Mutating a minibinder against a Microbacterium winged helix protein

A phenylalanine sits on a strand of the target, near a tryptophan and beside a helix rich in alanine and glycine. Together they make a nonpolar patch, with arginines and a lysine around its edges. The target is a winged helix DNA-binding domain-containing protein from Microbacterium, possibly a single domain of it, and the binder is a minibinder of 69 residues. Every complex here is a model, and every binding outcome is predicted from such models rather than measured.

Target sequence: MSDVARFLPLSHRSPDDVTTPDRRAQIAALLALAAPVFDAASSDRRRAFLDEAGLSRDIGGGAALGEVADEIAQGRRRSIRELTAVTRAYLGLPGDRPPLPFDIAGAVALAAGAKAPFARRAAIAGHTVRATDAGWTFGRGPEISASADDIVAFLTGVSDTPPRRTRIS

Starting binder: HYSFFNIFDFAQDVVEEFRKKHGGVSKKNARPELKPFLKSYLKKNRDFPLDEEEIEIVADFLFFLLFGQ

Here is the predicted structure of the unmutated complex.
């Protein structure tokens, strides 16, 4: 809940006014999806995941990722920046992982697209970018495409592979 | 019906309305106009709520859609 008018910073806001997307639930959902790989990983890999996700200071060592998810779901409000960090960590996991939930992928792609280094934005500038599995597009021009995961990975810097030109053949 | 599932449809609709009302605005002058425009659009359409950080991010993305083409 970040709407200044809705927060009434010097007065209590009614619980009925809370209509903000819940980033806590989104982060918790990603952590639940990550848990099988994370819980089986070496201590070095678990620490790398938590550092990338920005969670190493929030959680004591040794906690199962499901416990972390529950604490986040019930804890303080989280930002789209925090969701992006968890998403980067998720995309960095090895092996077969479920695709990002499409609402998470869309939000992070938009945020990363706005904040990506110039070189990455330049790679998609002048193109229509299409997520082949999620069905969304943005921009104008000749179409480039990839899965939603691959677009998010490129825009956040997890991958150096840009979306590719859509071939008609 | 907007949500973060289809946030790009939202962004495209806002960009199209901005072009109609502020066509010809220079790149230098556009960014200061985008944030108030986005806030007004959100009020009118009662779409999904955005926090202040998200509003800044969406406004930056709208600027990219307008001038990064």
């Amino acid at each position: 809940m970040s709407d200044v008018a809705r927060f009434l910073p010097l007065s209590h806001r009614s619980p009925d006014d809370v209509t903000t997307p819940d980033r806590r639930a989104q982060i918790a959902a990603l952590l639940a999806l990550a848990a099988p790989v994370f819980d089986a990983a070496s201590s070095d890999r678990r620490r790398a995941f938590l550092d990338e996700a920005g969670l190493s200071r929030d959680i004591g060592g040794g906690a199962a990722l499901g416990e972390v998810a529950d604490e986040i779901a019930q804890g303080r409000r989280r930002s789209i920046r925090e969701l992006t960090a968890v998403t980067r960590a998720y995309l960095g996991l090895p092996g077969d992982r479920p695709p990002l939930p499409f609402d998470i992928a869309g939000a992070v792609a938009l945020a990363a697209g706005a904040k990506a280094p110039f070189a990455r934005r330049a790679a998609i500038a002048g193109h229509t970018v299409r997520a082949t599995d999620a069905g969304w597009t943005f921009g104008r021009g000749p179409e480039i495409s990839a899965s939603a995961d691959d677009i998010v990975a490129f825009l956040t810097g997890v991958s150096d592979t840009p979306p590719r030109r859509t071939r008609i053949s | 019906h907007y949500s973060f599932f289809n946030i790009f449809d939202f962004a495209q609709d806002v960009v199209e309305e901005f072009r109609k009302k502020h066509g010809g605005v220079s790149k230098k002058n556009a960014r200061p106009e985008l944030k108030p425009f986005l806030k007004s659009y959100l009020k009118k359409n009662r779409d999904f709520p955005l926090d202040e950080e998200e509003i800044e991010i969406v406004a930056d993305f709208l600027f990219f859609l307008l001038f990064g083409q």

In the starting model, the binder meets the target with its first and third helices and several loop residues. Each mutant is built on the best design so far, called the baseline, and is compared with it.

1. The mutation is Asp60 to Ile, in the binder's third helix, where the aspartate forms a salt bridge with target Lys115. Computed binding goes down, and the starting design remains the baseline. The mutant has no reliable placement on the target, so its contacts are unknown. Isoleucine cannot pair with a lysine's positive charge, and losing that pairing is a plausible cause.

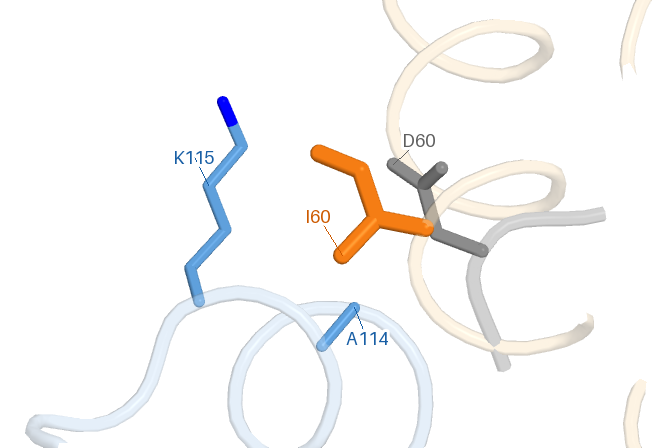
Asp60 to Ile is shown near target Ala114 and Lys115, with the old side chain gray, the new one orange and target residues blue. Here and below, any dashes link polar atoms that lie close in one sampled model; the text follows the consensus of the predictions, so the two can differ.

2. Further along the same helix, binder Leu65 packs against target Phe138, the phenylalanine on the strand. Changing Leu65 to Glu gives a mutant that is predicted to bind more weakly, and it is set aside. The model cannot settle on a bound arrangement. A carboxylate gives up favorable contact with water when pressed against an aromatic face, which probably makes it a poor substitute for leucine.

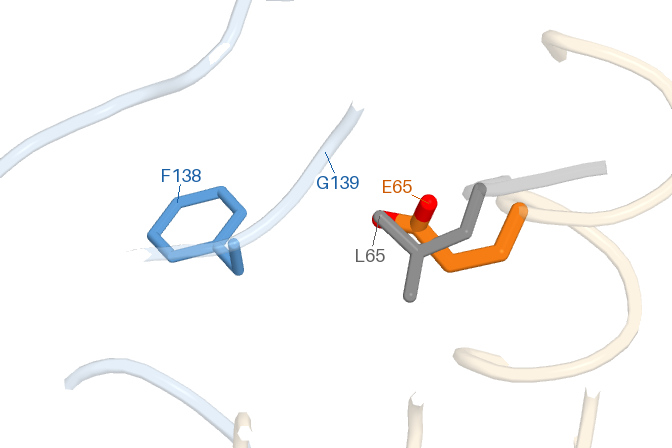
Leu65 to Glu is shown with target Phe138 and Gly139.

3. This mutant changes Phe61 to Ile, replacing a binder ring that rests on target Leu110, Ala114 and Phe138. Predicted affinity decreases, so the phenylalanine stays. No trustworthy complex emerges. Isoleucine is also nonpolar, but it is shorter and branches close to the backbone. The result suggests that spanning the target's helix and strand takes the breadth of a ring.

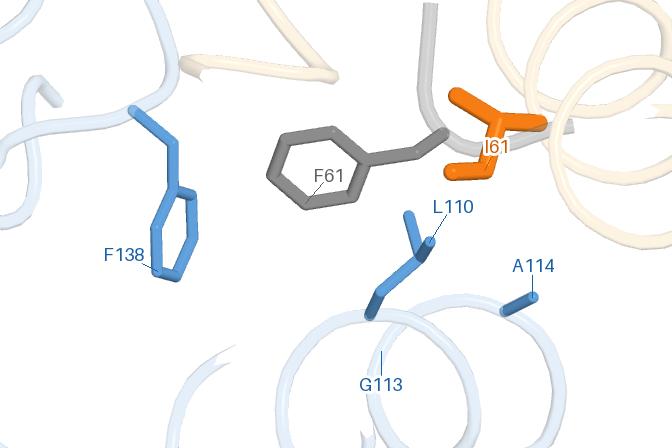
Phe61 to Ile is shown among target Leu110, Gly113, Ala114 and Phe138.

4. In the binder's first helix, Val15 to Arg alters a residue with no consistent target contact. The mutation is disfavored by the calculation and is dropped. The mutant's position on the target is uncertain, and no lost contact explains the result. A long, charged side chain might disturb the binder's own packing, or add positive charge too near target Arg140.

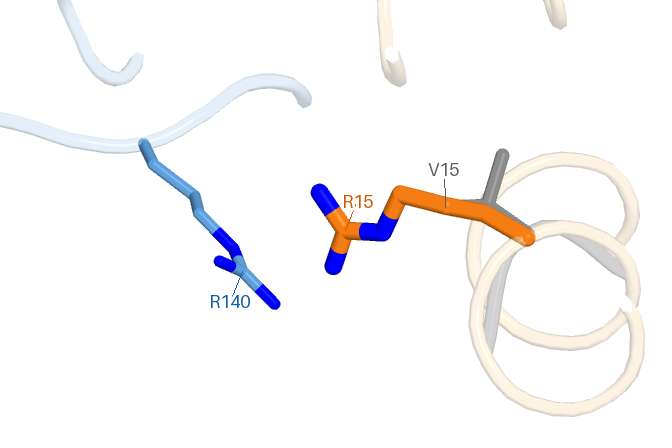
Val15 to Arg is shown near target Arg140, with the mutant laid onto the earlier design's pose.

5. Here Val15 to Arg is combined with Phe48 to Tyr, in a binder loop. Neither original residue touches the target steadily. The double mutant is inferior by the score, and the baseline is unchanged. Again there is no dependable model of the complex. Since the arginine is already disfavored alone, the tyrosine's added hydroxyl evidently does not rescue it, but its own effect cannot be judged.

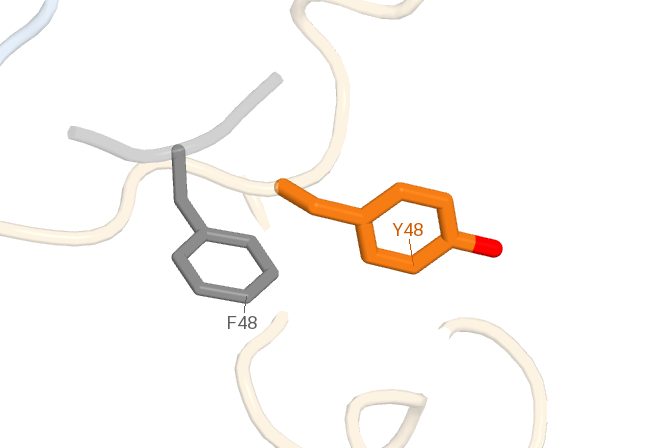
Phe48 to Tyr is shown with no target residue close enough to be drawn.

6. Binder Asp51, a loop residue just before the third helix, has no persistent contact with the target. With Asp51 to Asn, computed binding goes down, and the aspartate is retained. The mutant cannot be placed with confidence, and the contacts offer no explanation. The mutation keeps the shape while removing a charge, and aspartates often stabilize the start of a helix, so the cost could lie within the binder.

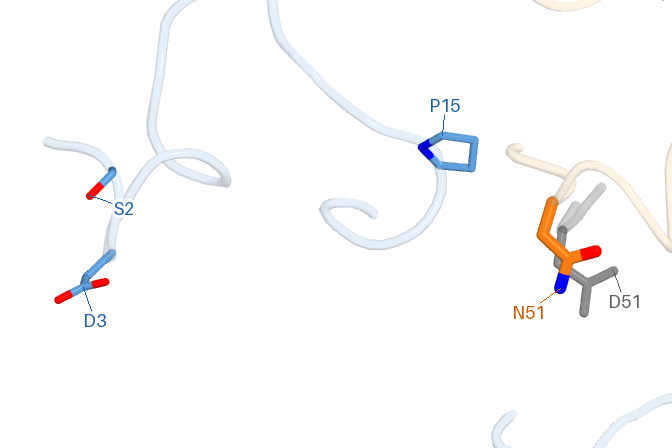
Asp51 to Asn is shown with target Ser2, Asp3 and Pro15.

7. Near the binder's C-terminus, Gly68 to Lys puts a long side chain on a loop residue that only grazes target Ala125 and Gly126. The calculation disfavors this mutant, and it is not carried forward. Its bound position is unresolved. Glycine permits backbone angles that other residues resist, so lysine may distort the tail, though the slight original contact does little to explain the outcome.

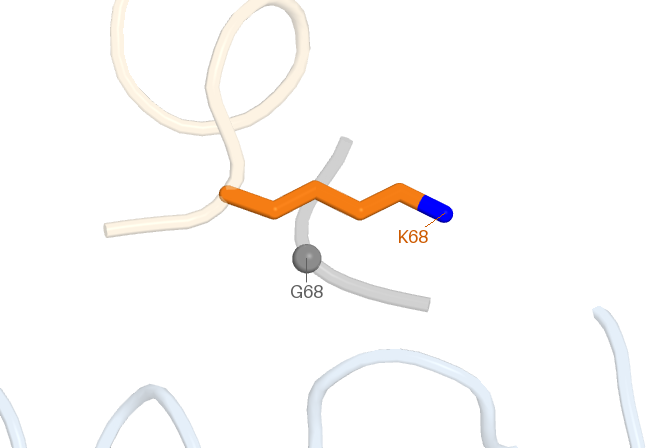
Gly68 to Lys is shown without target residues, as none lies near enough to be drawn.

8. The mutation Gln12 to Asn shortens a side chain in the binder's first helix that lightly brushes target Phe138 and Gly139. Predicted affinity increases greatly, and this mutant becomes the baseline. Asn12 forms a hydrogen bond to the backbone of target Thr137, and binder Phe61 now also packs against target Gly113. Both side chains end in an amide, so the likely difference is reach. With one methylene fewer, asparagine seems to meet the strand at the right distance and has less flexibility to lose.

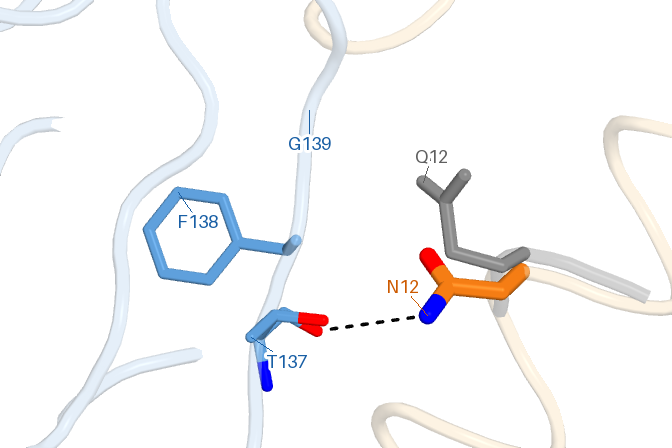
Gln12 to Asn is shown beside target Thr137, Phe138 and Gly139.

9. Two mutations come together, Phe5 to Leu in the binder's opening loop and Val58 to His in its third helix. In the baseline, Phe5 lies against target Phe102, Asp103 and Trp136, while Val58 hardly reaches target Leu110. The mutant is predicted to bind much more tightly, and both mutations join Asn12 in the new baseline. Leu5 has no regular target contact, whereas His58 packs against Leu110. The binder shifts, bringing its Asn6 onto target Trp136 and its Pro49 onto target Pro21, while its Phe64 leaves target Ala125. Histidine may fill space that valine left open, and the smaller leucine may let the binder settle differently. Neither mutation is tested alone, so the credit belongs to the pair.

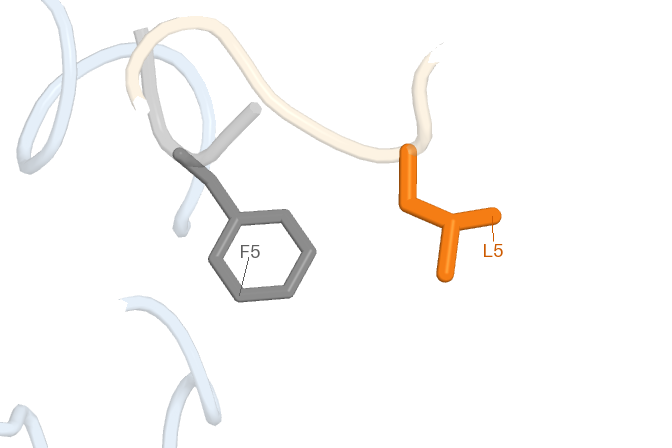
Phe5 to Leu is shown with the old binder laid onto the new pose and no target residue close enough to be drawn.

10. This mutant pairs Arg19 to Glu with Phe61 to Met. Binder Arg19, in the first helix, lies against target Arg140 despite their like charges, and binder Phe61 covers target Leu110, Gly113, Ala114 and Phe138. Computed binding goes down sharply, and neither mutation is kept. The model finds no convincing way to dock the mutant. Glutamate might be expected to attract Arg140, but any such benefit does not show. Loss of the ring would fit the earlier isoleucine result, although the charge reversal may also contribute.

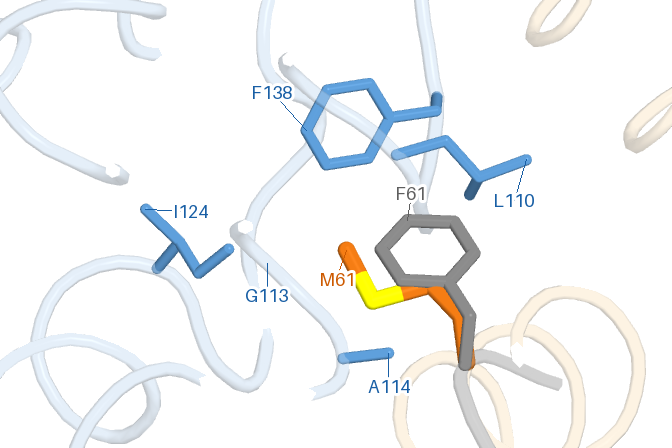
Phe61 to Met is shown among target Leu110, Gly113, Ala114, Ile124 and Phe138.

11. In the binder's third helix, Ile57 to Asn replaces a side chain that packs against target Ala111 and Lys115. The mutant is predicted to bind more weakly, so isoleucine remains. Asn57 makes only glancing contact with those residues and with target Ile80, Leu110 and Ala114. Binder Glu53 gains packing on Ile80, but binder Asn6 loses it on target Trp136. A small polar amide probably covers this largely nonpolar surface less well than isoleucine does.

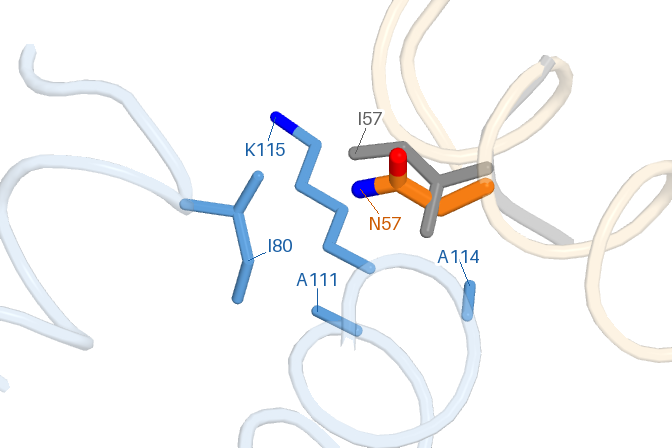
Ile57 to Asn is shown with target Ile80, Ala111, Ala114 and Lys115.

12. Leu65 to Glu is now made on the current baseline, where the binder's leucine still rests on target Phe138. Predicted affinity decreases steeply, and the mutation is discarded. As before, the mutant has no well-defined place on the target. Seeing the same direction in two backgrounds strengthens the inference that this aromatic surface needs a nonpolar partner.

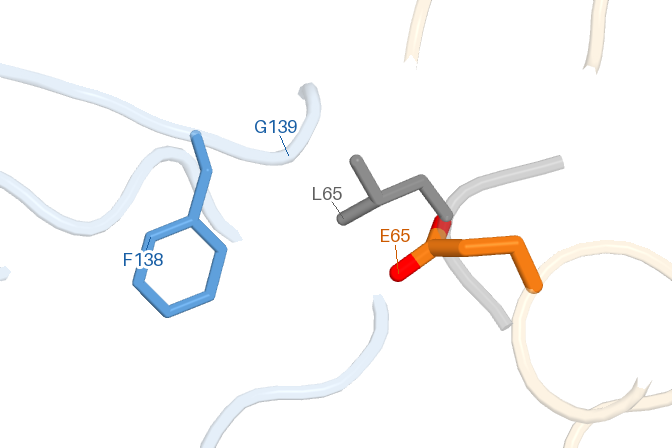
Leu65 to Glu, made on the current baseline, is shown next to target Phe138 and Gly139.

13. The mutations Pro49 to Glu and Gln69 to Asn alter separate binder loops. Pro49 lies along target Thr19, Thr20 and Pro21, and Gln69 hydrogen bonds to the backbone of target Gly126 and Arg140. The pair is disfavored by the calculation and left behind. In a shifted complex, Glu49 makes a backbone-to-backbone hydrogen bond with Thr19 and packs on Thr20, while Asn69 packs on target Phe118 and hydrogen bonds to target Arg121. Binder Asp60 regains its salt bridge with target Lys115, and binder Phe64 returns to target Ala125. These new contacts apparently do not repay what is lost, but the cost cannot be assigned to either mutation.

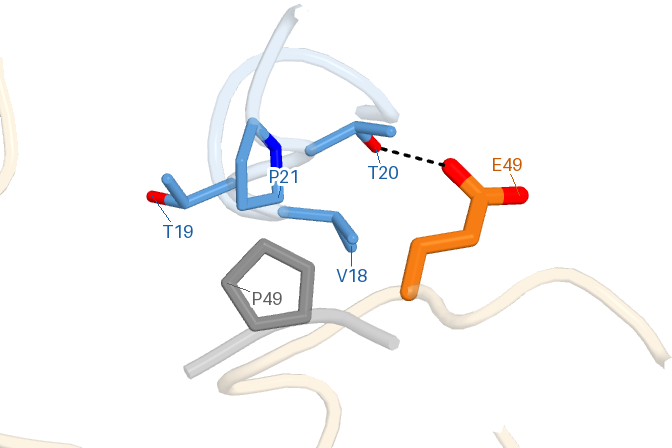
Pro49 to Glu is shown alongside target Val18, Thr19, Thr20 and Pro21.

14. Both Glu53 to Asp and Asp60 to Tyr fall in the binder's third helix. In this baseline, Glu53 only skims target Ser79, Ile80 and Arg81, and Asp60 only skims target Ala114. By the score the mutant is inferior, and the baseline holds. Asp53 faintly touches Arg81, and Tyr60 makes no more of Ala114 than aspartate did. The binder moves, its Phe64 gaining target Ala125 and its Pro49 losing target Pro21. Such light contacts explain little. Aspartate's weaker preference for helices could matter, as could removing negative charge near target Lys115, which the isoleucine at position 60 also did.

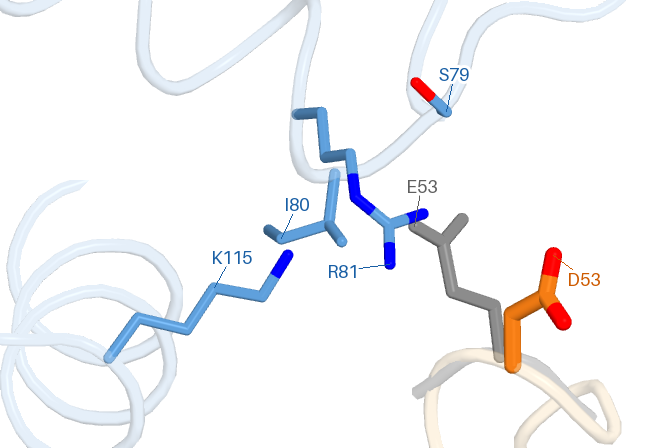
Glu53 to Asp is shown with target Ser79, Ile80, Arg81 and Lys115.

15. Binder Glu54, in the third helix, forms a salt bridge with target Arg23 and packs against target Ile80. When Glu54 to Gln removes the charge, computed binding goes down, and the glutamate is kept. Gln54 instead packs on target Thr20 and hydrogen bonds to it. As the binder shifts, its Glu53 and Ile57 settle against Ile80, with Glu53 also hydrogen bonding to that residue's backbone, but its Pro49 comes away from target Thr19, Thr20 and Pro21. Because glutamine is nearly the same size, the charge itself probably helps hold this end of the binder in position.

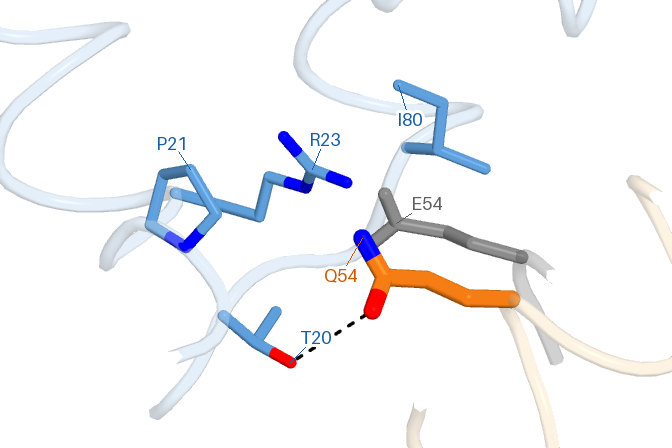
Glu54 to Gln is shown with target Thr20, Pro21, Arg23 and Ile80.

16. The mutation Pro49 to Gly removes the binder ring that lies along target Thr19, Thr20 and Pro21. The mutant is predicted to bind far more weakly and does not replace the baseline. No credible bound arrangement is found. Glycine offers no side chain to pack and frees a backbone that proline restrains, so both contact and loop shape are likely to suffer. The earlier mutant with glutamate here is consistent with that reading, although it carries a second mutation.

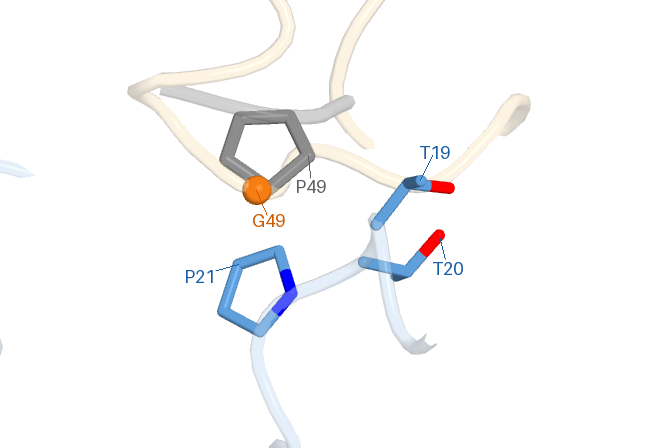
Pro49 to Gly is shown near target Thr19, Thr20 and Pro21, with the mutant laid onto the earlier design's pose.

The best design overall is mutant 9, which carries Phe5 to Leu, Gln12 to Asn and Val58 to His. It is predicted to bind much more tightly than the starting binder, and its interface is modeled with confidence.

Final binder: HYSFLNIFDFANDVVEEFRKKHGGVSKKNARPELKPFLKSYLKKNRDFPLDEEEIEIHADFLFFLLFGQ

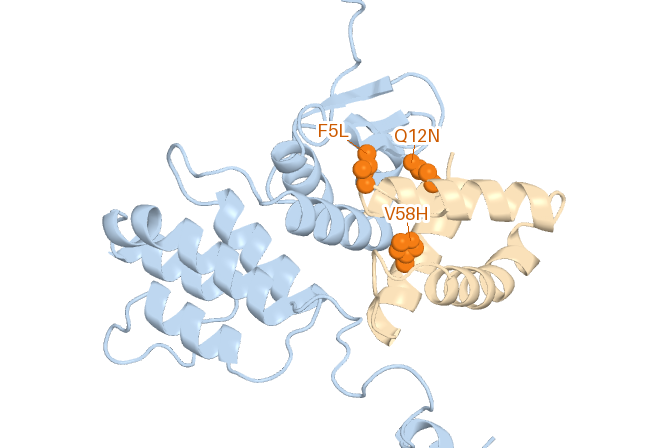
The whole final complex is shown with the target pale blue, the binder pale orange and the side chains that differ from the start as orange spheres.

The predictions favor a binder that covers the nonpolar surface around target Leu110 and Phe138. That means an aromatic ring at binder position 61 and nonpolar side chains at 57 and 65. Binder Ile7, Phe8 and Phe64 also pack against the target, though no mutant tests them. Histidine at 58 adds contact with target Leu110 and is favored together with leucine at 5.

Around this core, the calculations prefer a short amide at binder position 12 to reach the backbone of target Thr137, a negative charge at 54 to meet target Arg23, and proline at 49 against the target loop from Thr19 to Pro21. They also support keeping binder Asp60 near target Lys115. They argue against a charge facing Phe138, a polar residue at binder position 57, and loss of the ring at 49 or 61. Binder Val15, Asp51 and Gly68 make little or no contact, yet the replacements tried are disfavored, so a position outside the main interface should not be assumed free to change.